# An antibody Fv against a MarR family regulator

The target was a DNA-binding MarR family transcriptional regulator from Actinomycetota.

Target sequence: MEAVADTLELLRRASLVVASIEDALAGTDLTVDRWRALACIESSPGCSMSDVIDALVIPSTSATRIVDFLVEIGAIFRTVSPRDRRRTTLRLSSHGQALLRDVEPTIVGAIGVKPQSVSPL

Starting Fv, numbered sequentially along each chain: VH: QVQLKESGPGLVAPSQSLSITCTVSGLSLSDIFTNWVRQPPGKGLEWLGMIGLFGRAYYNSTLKSRLSISKDNSKSQIFLKMNSLQTIDDARYYCVRNNFDEGVFDYWGQGTLVTVSA VL: QAVVTQESALTTSPGETVTLTCRSSTGAVEDGNLVNWVQEKPDHLFTGLIGATSPRAPGVPARFSGSLIGDKAALTITGAQTEDEAIYFCALLKLFRWVFGGGTKLTVL

A model of the two together, with the target as the first chain:
């Protein structure tokens, strides 16, 4: 079926993009998913763990490991929400913001997308 | 009142190891990086490395093989160990705070002088 | 590896405005480099002036301001005073590693 073939090609192209980004991030503290989590938290300061899970489309255990690592290296803060004490909120530290800026040119170069270009996917 | 104080050996024989302790008082360590910086006599500053609250350390790439930074949060102490000292390692060694929010080197220790002599 | 370059020496007079610069060998200096400015006075008295490009550390006089100018970081002293005679270092953060510049000796005559 053409719909199945189109889906398989989409998955193949996505995998190639991930591999390119992983190669570009080699030698840094970031994996693709760690970078994606930083970007998510940057765009939504004060977001929750469930916001990260939803944005990255990953299991909650994976999100916990990623966020724990980013806290460990000092790239993000984890706090209790003032509005809901059962809710943990996430923010970038100054060093986390700097790390995200440091890797951005490398990622752009790896995927061949010029600034402000729309992603083909 | 935040204070950082370095304590080191003063004199070190060539090829031996240096151990310096930074004691931090008057502040929680939860939102800072503690940095080690040295200044050779009559020269500029050289960053050696830093360590965050949870123990991840980062090092000057040219010195990494000789350096180890660790901490004991219960004692508010940060440790610098440097191996295989030579006379080019003569310097005043400082521990310096850089906070997470502003990213500023806001508190400096007084420094401890280390001399490598034959 | 990145080399951070500063003027070796600058001379100014009381009341004048002076600008110190900080350049990176690896490209333009940006906010992500978390630019710091540090003052050294005798005897080994270090004071952090500026972090994250422009915010002043507590107690730092308003005549000190940090900015980005073109590809460089800049420390501007508006209305220099004789006590501002010192050595000034910049520092840049790259991939969680700091690099200090060589320092600028500022003389105020």
């Amino acid at each position: 079926m053409e719909a199945v073939a189109d889906t398989l090609e989409l998955l193949r192209r996505a995998s190639l993009v991930v591999a390119s980004i992983e190669d570009a991030l080699a030698g840094t503290d970031l994996t693709v998913d760690r970078w994606r989590a930083l970007a998510c938290i940057e765009s939504s300061p004060g977001c929750s763990m469930s916001d990260v899970i939803d944005a990255l489309v990953i299991p909650s255990t994976s999100a916990t490991r990623i966020v724990d690592f980013l806290v460990e290296i000092g790239a993000i803060f984890r706090t209790v929400s003032p509005r809901d004490r059962r809710r943990t909120t996430l923010r970038l530290s100054s060093h986390g913001q700097a790390l995200l800026r440091d890797v951005e040119p490398t990622i752009v170069g790896a995927i061949g997308v010029k600034p402000q270009s729309v992603s083909p996917l | 009142q935040v204070q950082l104080k370095e304590s080191g050996p003063g004199l070190v024989a060539p090829s031996q190891s240096l151990s310096i302790t930074c004691t931090v008082s008057g502040l929680s360590l939860s939102d800072i990086f503690t940095n080690w910086v040295r200044q050779p006599p009559g020269k500029g500053l050289e960053w050696l490395g830093m360590i965050g609250l949870f123990g991840r350390a980062y090092y000057n790439s040219t010195l990494k093989s000789r350096l180890s930074i660790s901490k004991d949060n219960s004692k508010s102490q940060i440790f610098l160990k440097m191996n295989s000292l030579q006379t080019i390692d003569d310097a005043r060694y400082y521990c310096v705070r850089n906070n997470f929010d502003e990213g500023v080197f806001d508190y400096w220790g007084q420094g401890t002088l280390v001399t490598v002599s034959a | 590896q990145a080399v951070v370059t500063q003027e070796s020496a600058l001379t100014t007079s009381p009341g004048e405005t002076v600008t110190l610069t900080c350049r990176s060998s690896t490209g333009a200096v940006e906010d992500g480099n978390l630019v710091n400015w540090v003052q050294e006075k005798p005897d080994h008295l270090f004071t952090g002036l500026i972090g994250a490009t422009s915010p002043r550390a507590p107690g730092v006089p308003a005549r000190f301001s940090g900015s980005l100018i073109g590809d460089k970081a800049a420390l501007t002293i508006t209305g220099a005073q004789t006590e501002d005679e010192a050595i000034y270092f910049c520092a840049l953060l790259k991939l969680f590693r700091w690099v200090f510049g060589g320092g600028t000796k500022l003389t105020v005559l």

All structures and outcomes were computational predictions, and nothing was measured in a laboratory.

## CDR-H2 and the surface around target Ile73

The first candidate, heavy Y58I, replaced a tyrosine that hydrogen-bonded to target Asp29. It ranked far better and became the baseline. Heavy Ile58 lay against target Ile73, as did light Phe96, while target Asp29 switched its salt bridge from heavy Arg56 to light Arg97. Better burial of the nonpolar Ile73 probably helped.

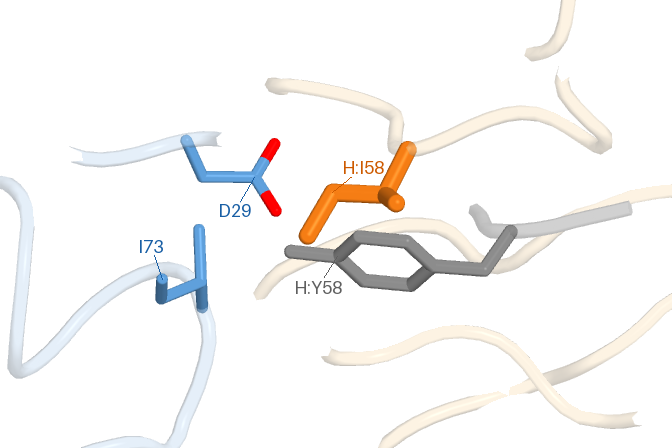
Heavy Y58I beside target Asp29 and Ile73, with the old side chain gray, the new one orange and target residues blue. In every panel, a dashed line is a polar contact in that particular model; the text goes by what most predictions agree on, which may be fewer bonds.

Heavy F33V+G55F came with light F96Y. Heavy Phe33 had covered target Ile73 and Gly74, heavy Gly55 had made a backbone hydrogen bond to Glu72, and light Phe96 had touched Ile73, Ala75, His95 and Leu99. Predicted affinity decreased sharply. The complex could not be modelled reliably, leaving the cause unresolved.

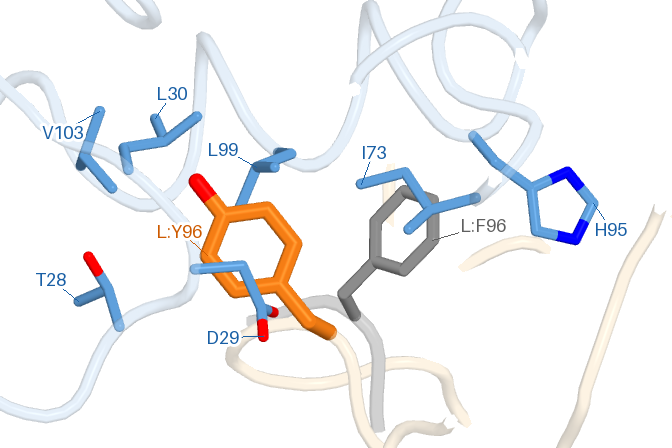
Light F96Y overlaid on the baseline pose, near target Ile73, His95 and Leu99.

Heavy F33P+F54R altered the same Phe33 and also Phe54, which had contacted target Val71 and Glu72. This candidate ranked far worse. No dependable binding mode emerged, although losing the ring over target Ile73 and Gly74 was a plausible cost.

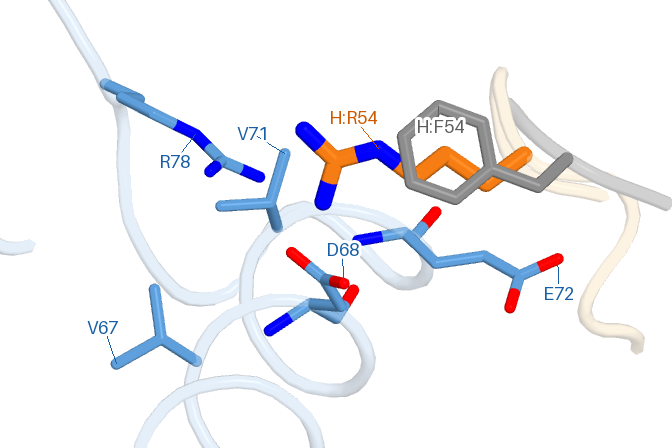
Heavy F54R overlaid on the baseline pose, near target Val71 and Glu72.

Heavy F54R+R56Y paired that Phe54 mutation with replacement of Arg56, which had touched target Phe69 and salt-bridged Glu72 while lying near Arg34. The pair was predicted to bind more tightly and was carried forward. Both new residues kept backbone hydrogen bonds to target Glu72, and heavy Tyr56 hydrogen-bonded to Asp29 while resting against Phe69, Glu72 and Ile73. Aromatic packing and less repulsion from target Arg34 may have contributed, but neither mutation was tested alone.

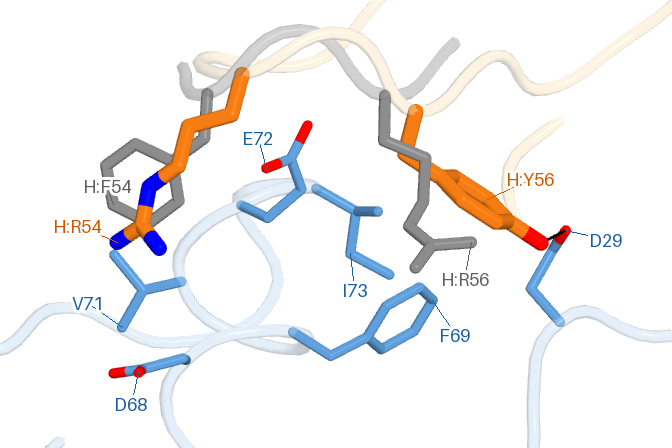
Heavy F54R+R56Y with target Asp29, Phe69, Val71, Glu72 and Ile73.

## The CDR3 loops and their neighbors

Light K94R+F96L+R97K changed a lysine touching target Asp102, the phenylalanine beside Ile73 and Leu99, and the arginine paired with Asp29. Predicted affinity was essentially unchanged, and the baseline stayed. Light Arg94 still reached target Asp102, light Leu96 lost only the Ala75 contact, and light Lys97 had no stable partner. The salt bridge seemed dispensable in this combination.

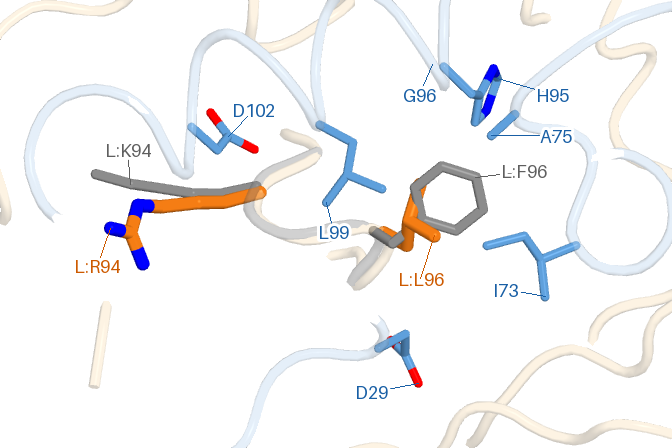
Light K94R+F96L with target Ile73, His95, Leu99 and Asp102.

Heavy G55K+Y56N+F100P replaced two residues bonded to target Glu72 and a phenylalanine lying against Gly74 and His95. It underperformed heavily in silico. Without a trustworthy model of the complex, lost aromatic surface and backbone strain remained only possible explanations.

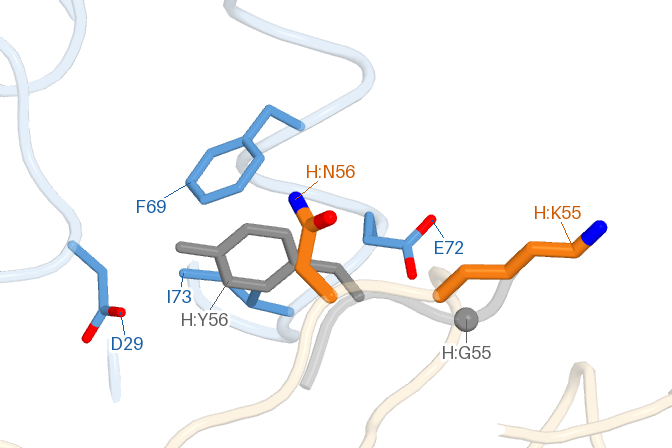
Heavy G55K+Y56N overlaid on the baseline pose, near target Asp29, Phe69, Glu72 and Ile73.

Heavy E102K reversed the charge of a residue with no persistent target contact. It was expected to reduce affinity. The lysine found no partner either, so direct contacts did not explain the result.

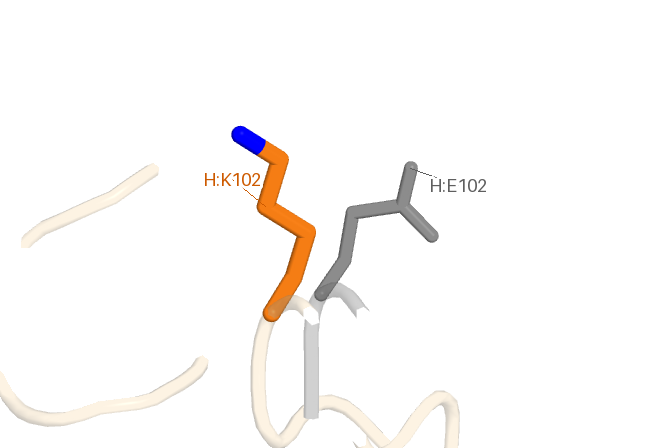
Heavy E102K, with no target residue close enough to draw.

Heavy F33D+Y56K+I58K put charges in place of three side chains gathered around target Ile73. The candidate was predicted to bind far more weakly. Its placement was uncertain, but burying charges against this nonpolar patch was probably costly.

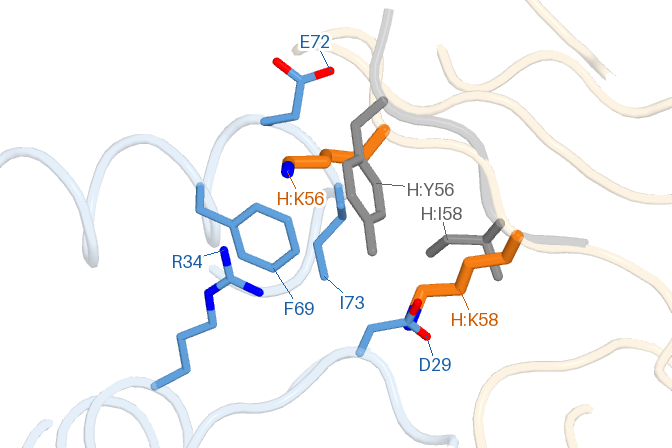
Heavy Y56K+I58K overlaid on the baseline pose, near target Asp29, Phe69 and Ile73.

Heavy G52N and light E30Y replaced a glycine that grazed target Glu72 and a glutamate salt-bridged to Arg101. Together they ranked far worse. No reliable arrangement was found, so crowding at the glycine could not be separated from the light-chain mutation's effect.

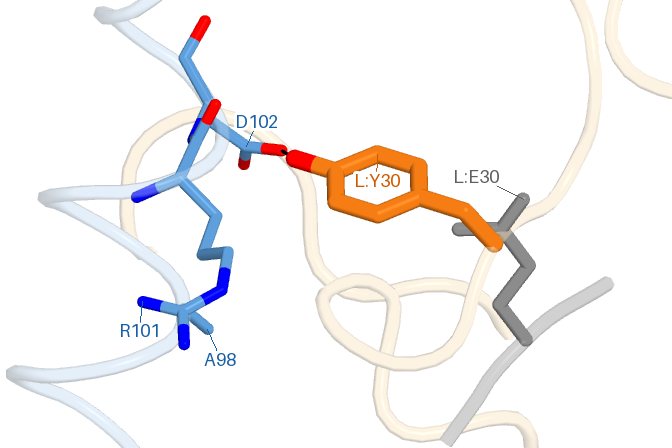
Light E30Y with target Ala98, Arg101 and Asp102.

## Between target Ile73 and His95

Heavy R54Y+Y56I accompanied light F96M. Heavy Arg54 had contacted target Glu72, heavy Tyr56 had spanned Asp29 and Ile73, and light Phe96 had reached Ala75, His95 and Leu99. A large decrease in predicted affinity followed. Heavy Tyr54 and Ile56 still touched target Glu72 but lacked the backbone hydrogen bonds to it. Heavy Ile56 also lost Asp29 and Ile73, and light Met96 lost Ala75. A loosened CDR-H2 was a likely cause.

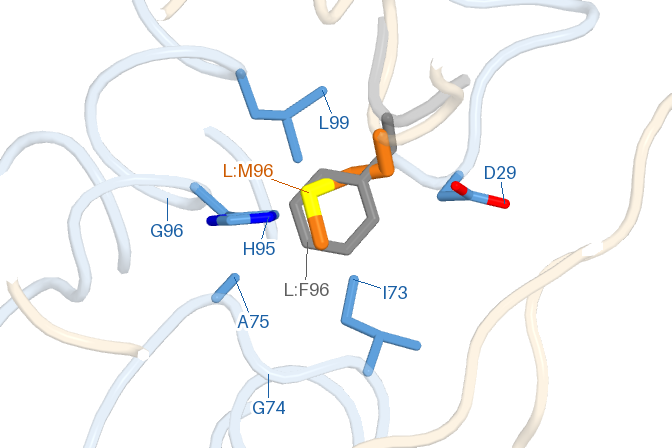
Light F96M with target Ile73, Ala75, His95 and Leu99.

Heavy R54F+I58T with light F96L revisited two of those sites and changed heavy Ile58, which had rested against target Asp29 and Ile73. It ranked far worse. Heavy Phe54 contacted target Val71 and Glu72, but heavy Thr58 only brushed Asp29, and CDR-H2 lost backbone hydrogen bonds to Glu72. Since light Leu96 had been tolerated earlier, the heavy mutations seemed likelier causes.

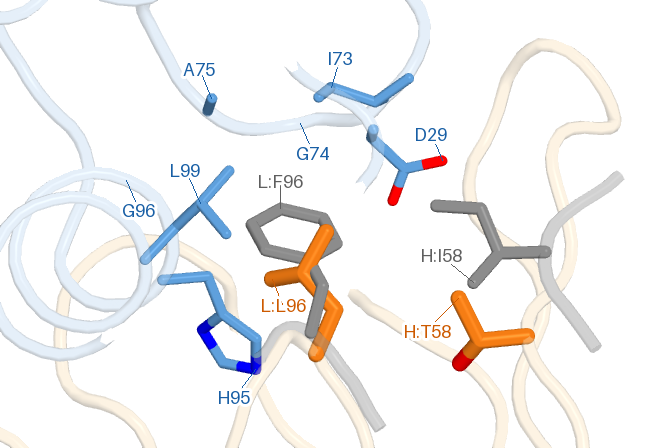
Heavy I58T and light F96L with target Asp29, Ile73, His95 and Leu99.

Light E30T+F96L replaced the partner of target Arg101 and the ring reaching Ala75. The pair ranked about level with the baseline and was not kept. Light Thr30 made no lasting contact, while light Leu96 held target Ile73, His95 and Leu99. Neither the salt bridge nor the ring appeared essential.

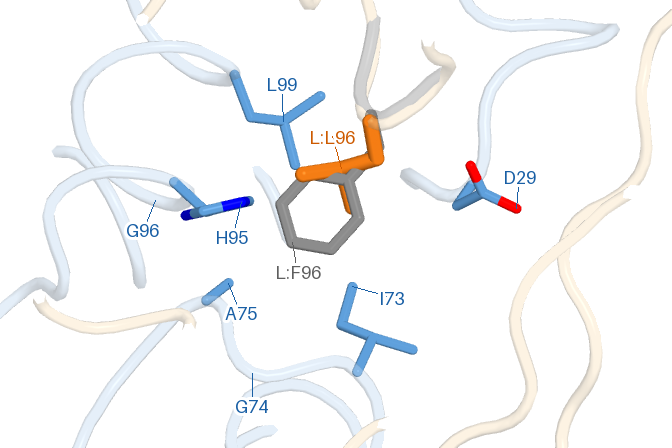
Light F96L with target Ile73, Ala75, His95 and Leu99.

Heavy N99D+F100Q was combined with the same light F96L. Heavy Asn99 had lacked a stable contact, while heavy Phe100 had leaned on target Gly74 and His95. Predicted affinity increased, and all three mutations entered the baseline. Heavy Gln100 preserved that packing and hydrogen-bonded to target His95 and the Ile73 backbone, while its own backbone bonded to Ser94 and His95. Heavy Asp101 gained contacts with target Phe77 and Ser94, whereas heavy Asp99 only skimmed His95. The polar network around the glutamine was the likeliest explanation, though its contribution was not isolated.

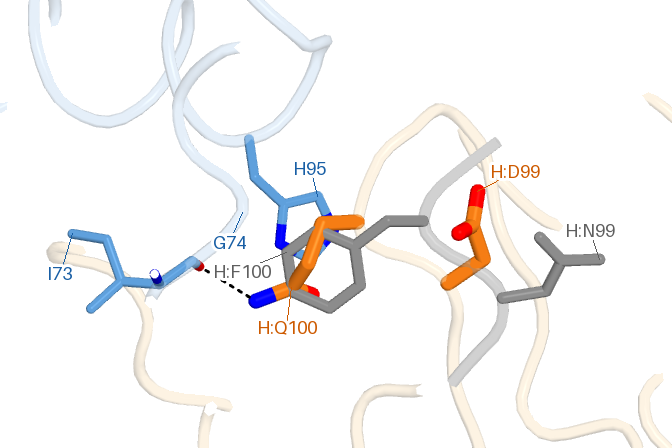
Heavy N99D+F100Q with target Ile73, Gly74 and His95.

## The rim and center of the interface

Heavy G55A came with light D31S+L95W. Heavy Gly55 and light Leu95 had made backbone hydrogen bonds to target Glu72 and Asp102, respectively, while light Asp31 had no regular partner. Predicted affinity held roughly steady, and the baseline was retained. Both bonds survived, and light Trp95 additionally reached target Thr28, Leu99 and Val103, yet the broader contact brought no evident net benefit.

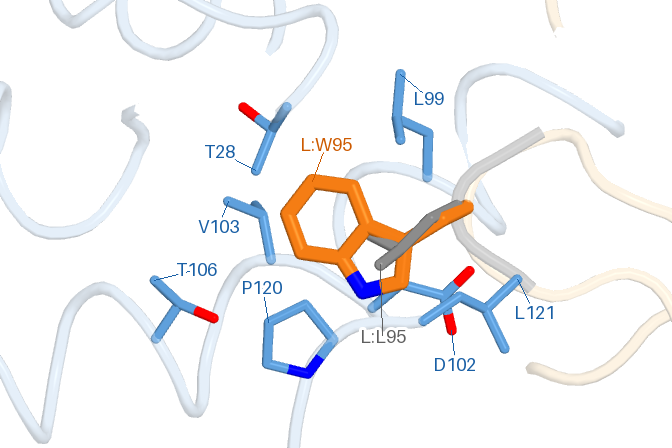
Light L95W with target Thr28, Leu99, Asp102 and Val103.

Heavy G52E and light R97L changed the glycine beside target Glu72 and the arginine paired with Asp29. They were expected to reduce affinity greatly. No convincing complex emerged. Because the salt bridge had been lost harmlessly before, crowding or repulsion near target Glu72 seemed more likely.

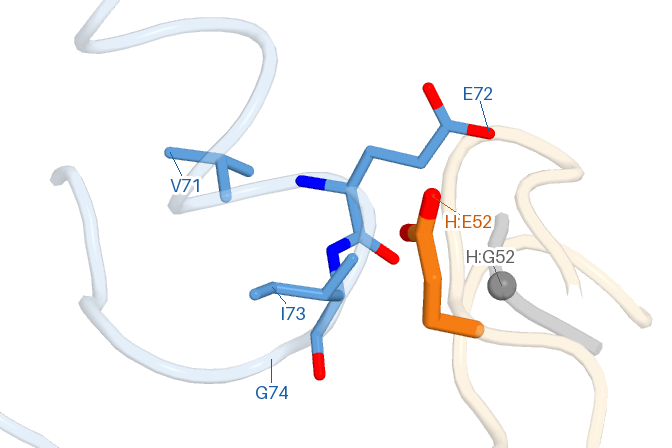
Heavy G52E overlaid on the baseline pose, near target Val71, Glu72, Ile73 and Gly74.

Heavy F33I+Y56K+Q100L replaced two rings contacting target Ile73 and the glutamine bonded to His95. The candidate underperformed by a wide margin in silico. Heavy Ile33 scarcely reached the target, heavy Lys56 lacked the bond to Asp29, and heavy Leu100 touched Phe77 and His95 without side-chain hydrogen bonds. Packing and polar losses probably combined.

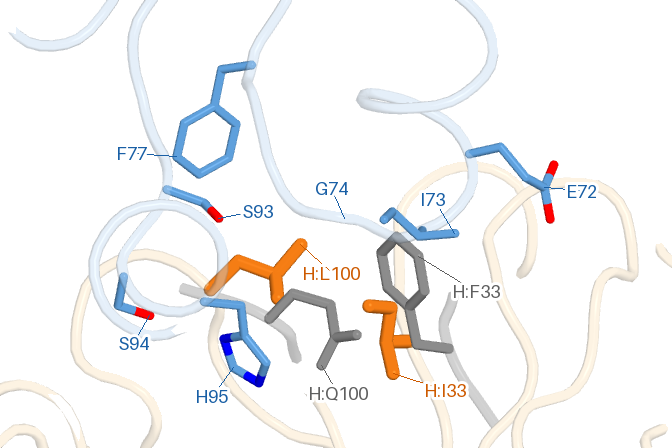
Heavy F33I+Q100L with target Ile73, Gly74, Phe77, Ser94 and His95.

## What the target favored

The best design carried heavy F54R+R56Y+Y58I+N99D+F100Q and light F96L. It ranked far better than the start, with a confidently predicted interface.

Final sequence: VH: QVQLKESGPGLVAPSQSLSITCTVSGLSLSDIFTNWVRQPPGKGLEWLGMIGLRGYAIYNSTLKSRLSISKDNSKSQIFLKMNSLQTIDDARYYCVRNDQDEGVFDYWGQGTLVTVSA VL: QAVVTQESALTTSPGETVTLTCRSSTGAVEDGNLVNWVQEKPDHLFTGLIGATSPRAPGVPARFSGSLIGDKAALTITGAQTEDEAIYFCALLKLLRWVFGGGTKLTVL

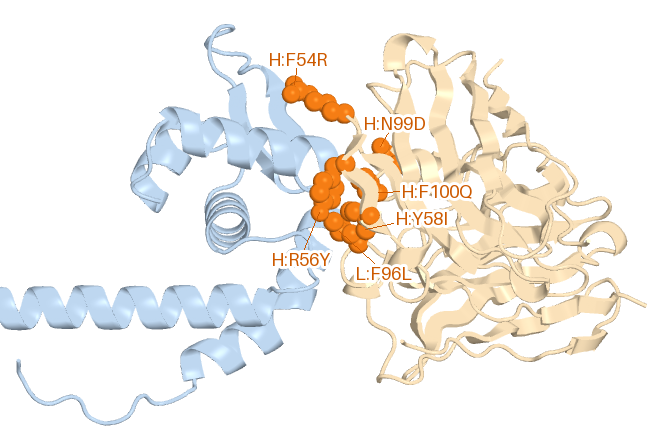
The final complex, with the target pale blue, the binder pale orange and side chains differing from the start as orange spheres.

The predictions favored nonpolar cover around target Ile73, supplied by heavy Phe33, Tyr56 and Ile58 and by leucine or phenylalanine at light 96. Hydrogen bonds bordered this patch: heavy Tyr56 reached target Asp29, and the backbone of heavy 53 to 56 held Glu72, with arginine at heavy 54. Near target Ser94 and His95, the preferred combination placed a polar glutamine at heavy 100, while heavy Asp101 paired with target Arg91.

The light-chain salt bridges appeared less important, and extra bulk at light 95 offered no clear gain. The predictions disfavored lysine at heavy 102 and, on evidence from combined mutations only, larger residues at heavy 52, loss of the rings at heavy 33 and 56, and threonine or lysine at heavy 58.